A glutamate on one strand of the bacterial large ribosomal subunit protein uL24 lay among three side chains of the starting nanobody: a phenylalanine, an arginine and a tyrosine. Around it, the target offered a mixture of charges, hydrophobic patches and exposed backbone. Every structure and binding effect described here was computed rather than measured.

Target sequence: MKKFKLKKKDMVLVIAGKDKGKKGEVIQLFDTTDRVLVSKINLVWKHKKPSQNEPGGREQMEAPIHVSNIMLIDPESEKPTRVKRDTLANGDRTRVSKKTGKVIL

Starting nanobody: QVKLEESGGGSVQAGGSLRLSCAASGHIGDDYAMGWFRQVPGKEREGVARIYGGSDYKWYADSVRDRFTISQDNAKNTVYLQMNSLKLEDTAIYYCTLIESPGILFDLDYAVWGQGTQVTVSS

The predicted pose of the binder on its target:
């Protein structure tokens, strides 16, 4: 199984779609669908119409986007990078920039 | 089932402050959002503020940005809404809500609602 290369609070760049070029933080990850919530990205209005037993309401919320539409921003270099997963000798998993070979925590 | 207990409402003069609390009872995981909606009688409920438990990301409606602050105490499963510089138009019933994953993913339902607490701002 493919493991996520992203973590909550990672900075990411949107590389495709209507929000291309925008940056945001990872809010939440959905491993089973390879989707994430990214702050201020893919904002939609959620509107539930009132019914007899449920109140209606509306709010603005980030909708999930697929991980293929974003790229991690390396916090040290502040540049977008592709990453690979690596396993340290002690068994801990880590992320490594494909461009520089440096660990991304 | 998860239940929400709201507190902290009341009456205050314009320019004053109130702090709302919402405590969740029962088991909630790390992948949730909690927050408040408010309702002026005769109008639709509107979202006020939301906080994501795992990331501490915070969203605010434009009408309250810079005046309200949402925060959480994960040890107590409680979120707080600090409402400063209150205005007459902030008068409403405030409802705490909780949404767990996967409800955040798809056609989100507001999974749990509090009973509401009145906030009244007077001149």
């Amino acid at each position: 199984m493919k493991k996520f290369k992203l973590k909550k609070k990672d900075m990411v760049l949107v590389i495709a779609g209507k929000d291309k070029g925008k940056k945001g933080e990872v809010i939440q990850l959905f491993d089973t669908t390879d989707r994430v919530l990214v702050s201020k990205i893919n904002l939609v209005w959620k509107h539930k119409k009132p019914s007899q037993n449920e109140p209606g309401g509306r709010e603005q919320m980030e909708a999930p986007i697929h991980v293929s539409n974003i790229m991690l921003i390396d916090p040290e270099s502040e540049k977008p990078t592709r990453v690979k997963r690596d396993t340290l000798a002690n068994g801990d998993r880590t992320r490594v920039s494909k461009k520089t070979g440096k660990v991304i925590l | 089932q998860v239940k929400l207990e709201e507190s902290g409402g009341g009456s205050v003069q314009a320019g004053g402050s109130l702090r709302l609390s919402c405590a969740a009872s029962g088991h909630i995981g790390d992948d949730y959002a909690m927050g408040w909606f408010r309702q002026v009688p005769g109008k639709e409920r509107e979202g006020v503020a939301r906080i994501y438990g795992g990331s501490d990301y915070k969203w605010y409606a434009d009408s309250v940005r810079d005046r309200f602050t949402i925060s959480q105490d994960n040890a107590k499963n409680t979120v707080y809404l600090q409402m400063n510089s209150l205005k007459l138009e902030d008068t409403a019933i405030y409802y705490c809500t909780l949404i767990e994953s996967p409800g955040i993913l798809f056609d989100l339902d507001y999974a749990v609602w509090g009973q509401g607490t009145q906030v009244t701002v007077s001149s």

Numbering runs sequentially along each chain, not by an antibody scheme. That glutamate was the target's Glu59. Beside it, the target's Arg58 formed backbone hydrogen bonds with the nanobody's framework. The starting design served as the first running best.

The first variant, S55D, replaced a CDR2 serine that rested on the target's Ile27 and hydrogen-bonded to its backbone and to Lys9. The swap was predicted to disfavor binding strongly. No reliable pose emerged, perhaps because a carboxylate is poorly suited to lying against a hydrophobic side chain and its backbone.

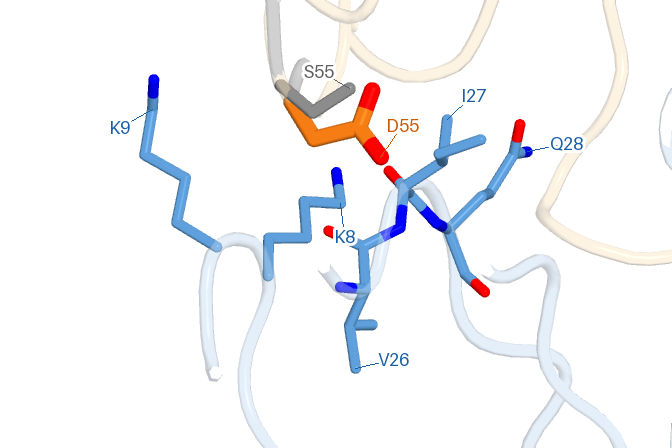
S55D laid onto the earlier pose near the target's Lys9 and Ile27, with the old side chain gray, the new one orange and target residues blue. Throughout, dashed lines are the polar contacts of just the one model drawn; the description keeps to bonds found in a majority of the models.

R50S removed a CDR2 arginine that formed salt bridges with the target's Glu59 and Glu62, hydrogen-bonded to the Gln60 backbone and lay against Met61. Afterward, the binder was expected to bind far more loosely. The complex could not be modelled with confidence; a short, neutral serine presumably could neither reach nor compensate those acids.

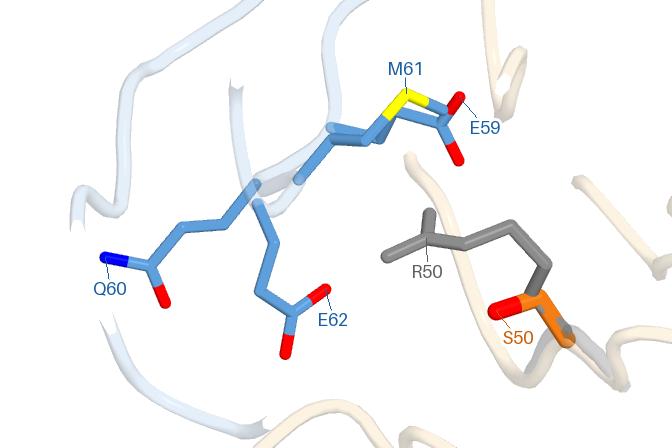
R50S laid onto the earlier pose beside the target's Glu59, Met61 and Glu62.

S55T/Y57W/Y110G changed Ser55 again, along with Tyr57, which touched the target's Ile27, Ser39 and Glu62, and CDR3's Tyr110, which hydrogen-bonded to Glu59. By the model's reckoning, this was a much weaker binder than the running best. With no trustworthy pose, the loss could not be assigned to one swap.

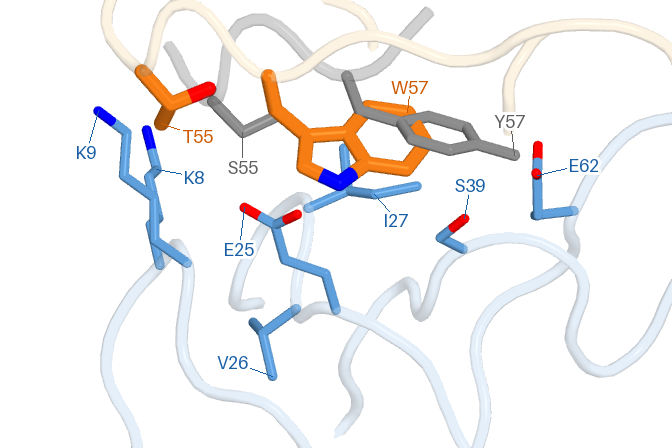
Y57W and S55T near the target's Ile27, Ser39 and Glu62.

In Y52S/G54F/L105Y, the binder's Tyr52 had leaned on the target's Ile27, Gly54 had grazed Lys8, and Leu105 had no lasting contact. The combination weighed heavily against predicted binding and gave no dependable structure. Lost packing or added bulk could each have been responsible.

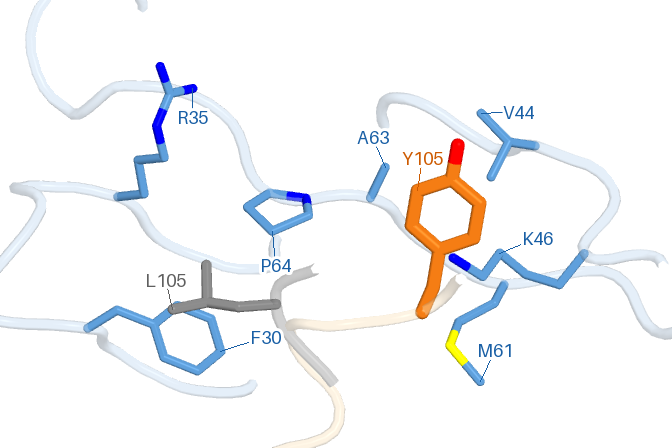
L105Y laid onto the earlier pose near the target's Phe30, Val44 and Lys46.

D31S/R50Y/Y52K altered Arg50, Tyr52 and CDR1's Asp31, which paired with the target's Lys8 and touched Gln28. Modelled binding became far looser, and no convincing pose was found. Losing Arg50 might have sufficed, as it had with serine.

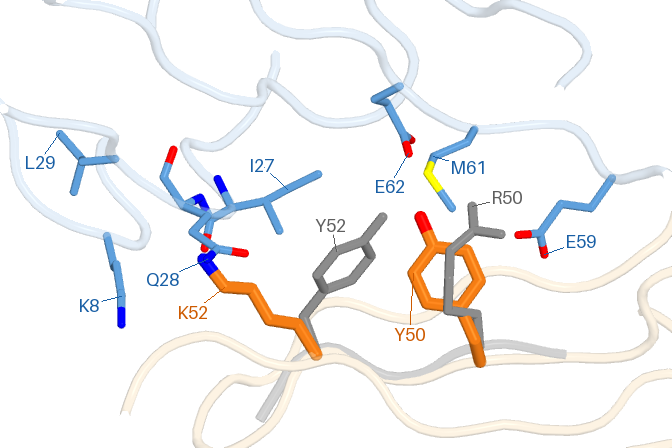
R50Y and Y52K laid onto the earlier pose near the target's Ile27, Glu59 and Glu62.

D31Q/Y57W/D109E revisited Asp31 and Tyr57 and lengthened Asp109, the salt-bridge partner of the target's Lys48. The model judged it much weaker than the running best and left its placement uncertain. Trp57 had now appeared in both of two poorly rated combinations, though never alone.

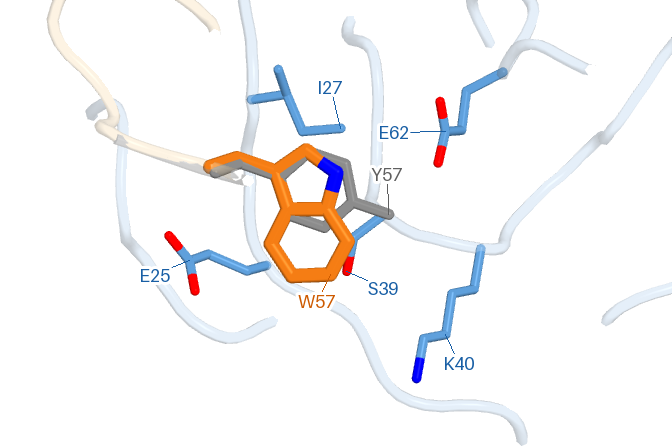
Y57W beside the target's Ile27, Ser39 and Glu62.

Y52F/G54A/Y110R changed binder residues next to the target's Ile27, Lys8 and Glu59, respectively. It was computed to disfavor binding sharply. Although an arginine might seem suited to Glu59, there was no credible pose from which to read an explanation.

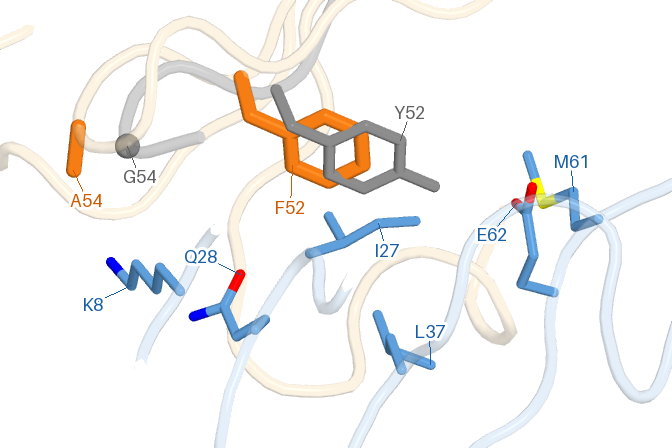
Y52F and G54A near the target's Lys8, Ile27 and Glu62.

D31N/Y57E/S101Q neutralized the partner of the target's Lys8, replaced the ring over Ile27 and enlarged a CDR3 serine that skimmed Gln28. The binder was expected to bind about as before, and the swaps were not kept. Asn31 hydrogen-bonded to Lys8, while Gln101 made no lasting contact. The binder's Glu57 reached the target's Ser39 and Lys40, but repulsion from nearby Glu25 may have offset that new salt bridge.

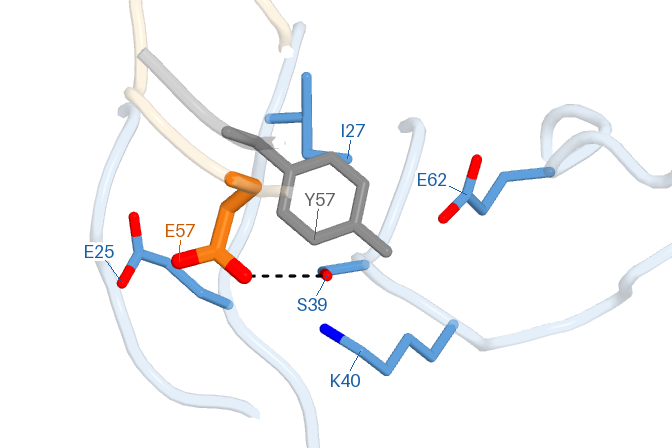
Y57E among the target's Glu25, Ile27, Ser39 and Lys40.

S55G/W59F/F106M stripped Ser55 of its side chain, shrank the tryptophan lying on the target's Gln60 and replaced Phe106, whose backbone bonded to Lys46. The model rated it weaker than the running best. In a shifted pose, Phe59 touched the target's Leu43 and Gln60, and Met106 found Met61. Gly55 and Asp31 lost their hold, which plausibly loosened that edge of the interface.

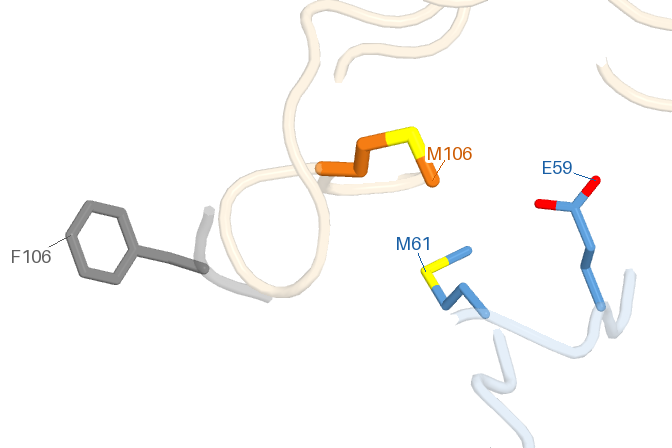
F106M near the target's Glu59 and Met61, with the old binder laid onto the new pose.

G54D/S101L/P102S involved lightly engaged binder residues: Gly54 brushed the target's Lys8, Ser101 brushed Gln28, and Pro102 had no regular partner. The set was predicted to favor binding and became the running best. Asp54 formed a salt bridge with Lys8, Leu101 settled against Gln28, and Ser102 stayed free. The binder's Phe106 traded its backbone bond for packing on the target's Phe30 and Leu37. Charge pairing and fuller packing probably helped, though their shares were not separable.

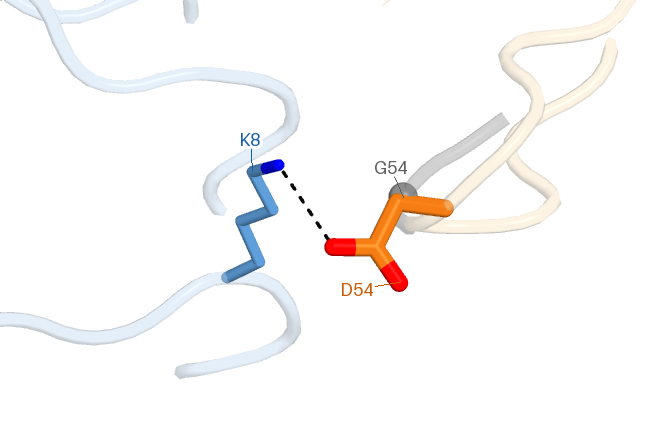
G54D beside the target's Lys8.

Y57D, made on this new background, removed the ring contacting the target's Ile27, Ser39 and Glu62. Predicted binding stayed about the same, so tyrosine was retained. Asp57 bonded to the target's Ser39 and paired with Lys40 but sat near Glu25 and Glu62. As with glutamate, attraction and repulsion seemed to cancel.

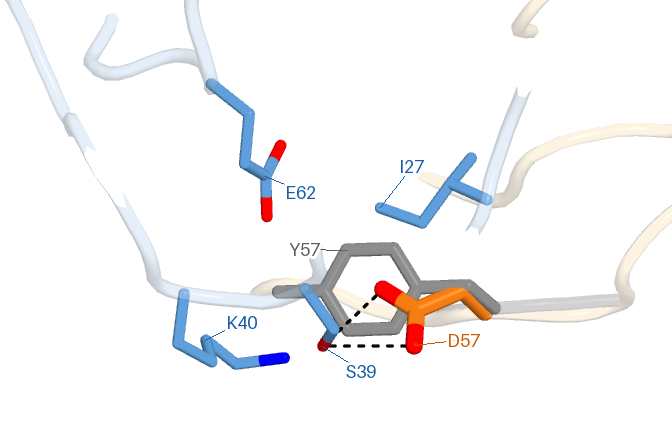
Y57D among the target's Ile27, Ser39, Lys40 and Glu62.

A111R replaced a CDR3 alanine that only just reached the target's Lys48. By the model's reckoning, this variant was a stronger binder, and it became the running best. Arg111 formed a salt bridge with the target's Glu59, which apparently outweighed its closeness to the positive Lys46. The pose also moved: the binder's Glu44 gained the target's His47, and Asp31 left Lys8 and touched Phe30.

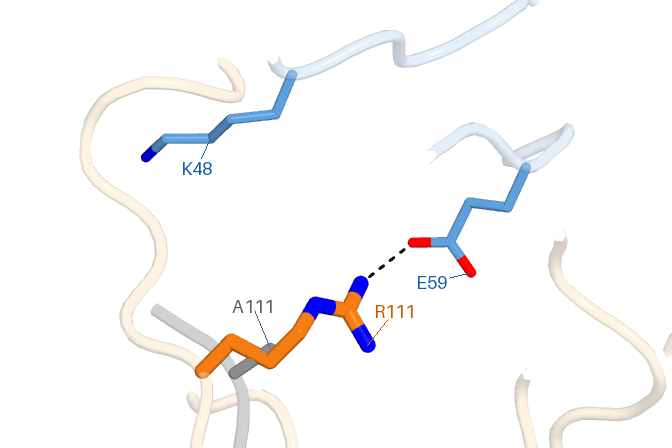
A111R near the target's Lys48 and Glu59.

S55Y/G103R/R111L changed the serine on the target's Ile27, a glycine whose backbone bonded to Thr33, and the new partner of Glu59. Together these swaps disfavored binding in the prediction. The pose shifted, and Tyr55 spread across the target's Lys9 and Glu25 through Ile27. Arg103 lost contact, and Leu111 merely rested on Lys48. The extra packing seemingly did not repay the lost polar bonds.

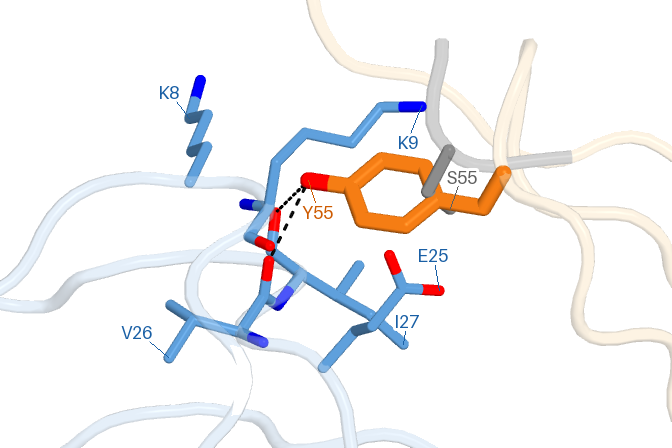
S55Y near the target's Lys9, Glu25, Val26 and Ile27, with the old binder laid onto the new pose.

I99L/I104L/Y110D altered CDR3 isoleucines lying on the target's Met61 and Thr33, plus Tyr110, which by now had no stable contact. The binder was expected to bind much as before, and the running best stood. Leu99 scarcely reached Met61, and the other two new residues stayed clear of the target, suggesting that the lost contacts were minor or offset elsewhere.

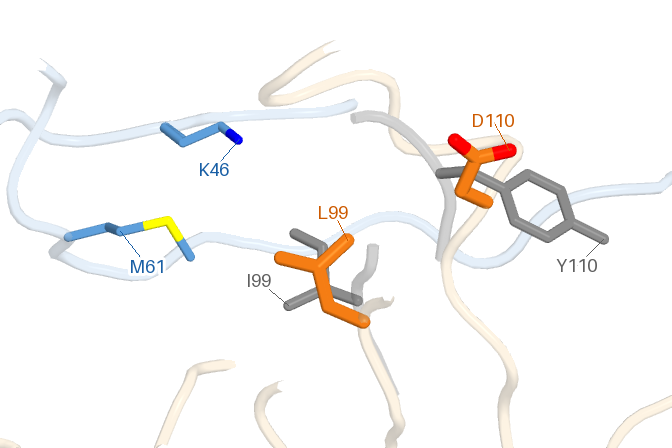
I99L and Y110D near the target's Lys46 and Met61.

D30E/Y32R/Y57Q changed two CDR1 residues at the fringe of the target's Gln28, together with the tyrosine over Ile27 and Glu62. The model rated it level with the running best, which stayed. Glu30 and Arg32 found no partners. Gln57 hydrogen-bonded to the target's Glu25 and Ser39, and the binder's Tyr52 took over the bond to Glu62, perhaps covering for the missing ring.

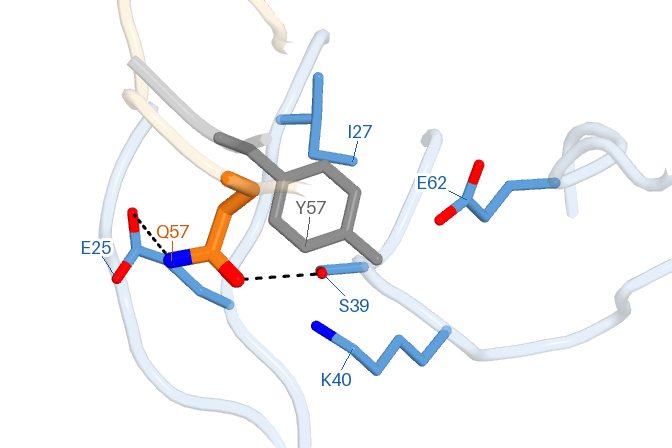
Y57Q among the target's Glu25, Ile27, Ser39 and Glu62.

Y57H/F106Y/R111V replaced Tyr57, the Arg111 paired with the target's Glu59, and Phe106, now seated on Val44, Lys46 and Ala63. The set was predicted to disfavor binding greatly. His57 kept the target's Ile27 and Ser39, Tyr106 moved to Lys46 and Met61, and Val111 touched Lys48. Loss of the Glu59 salt bridge and of hydrophobic packing may both have counted.

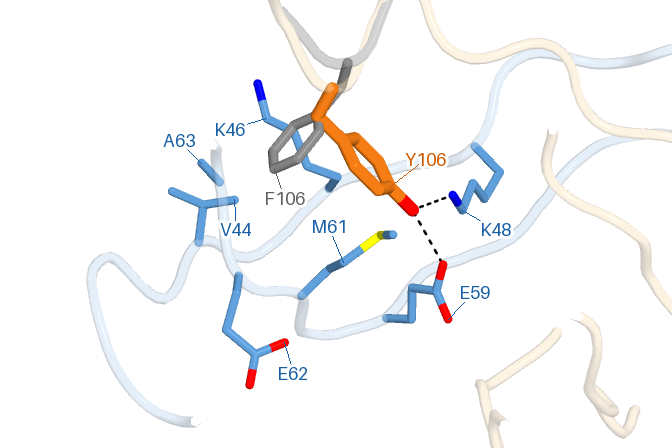
F106Y near the target's Val44, Lys46, Met61 and Ala63.

I28L/I99R/L101I changed the uninvolved Ile28 and the binder residues lying on the target's Met61 and Phe30. Modelled binding was essentially unchanged, and the swaps were not adopted. Leu28 stayed free, Ile101 touched the target's Gln28 and Phe30, and Arg99 kept Met61 while pairing with Glu59. That acid already had Arg50 and Arg111 as partners, so another may have added little.

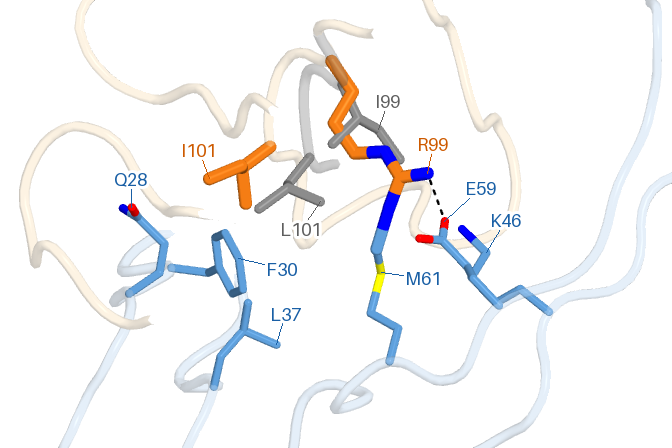
L101I and I99R near the target's Gln28, Phe30, Glu59 and Met61.

The best design overall carried G54D/S101L/P102S/A111R. It was predicted to bind far better than the start, with a confidently modelled interface.

Final nanobody: QVKLEESGGGSVQAGGSLRLSCAASGHIGDDYAMGWFRQVPGKEREGVARIYGDSDYKWYADSVRDRFTISQDNAKNTVYLQMNSLKLEDTAIYYCTLIELSGILFDLDYRVWGQGTQVTVSS

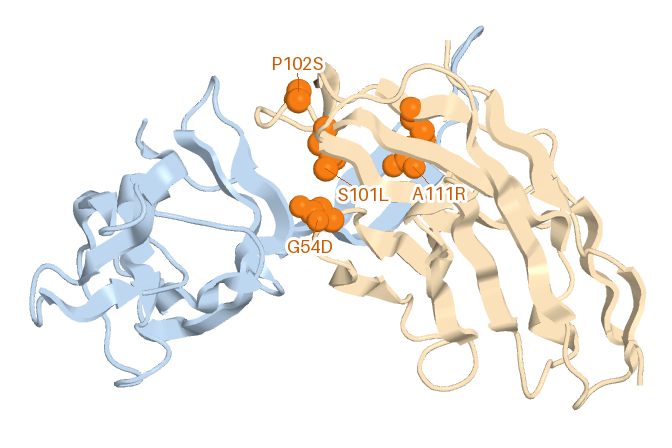
The final complex, with the target pale blue, the binder pale orange and side chains that differ from the start as orange spheres.

The predictions favored positive charge at the target's Glu59, supplied by arginines at binder positions 50 and 111, the two most clearly supported by single swaps. The framework lay along the neighboring strand, securing the target's Arg58 through backbone bonds and the acids Glu44 and Glu46. Elsewhere, the favored design placed an acid at 54 for the target's Lys8, a small serine at 55 against Ile27, an aliphatic side chain at 101 on Phe30, and phenylalanine at 106 over Val44 and Ala63. Position 57 accepted tyrosine, either acid or glutamine. The predictions argued against removing Arg50 or putting aspartate at 55 and, less directly because other swaps came with them, against tryptophan at 57, hydrophobic replacements for Arg111 and changes to Tyr52.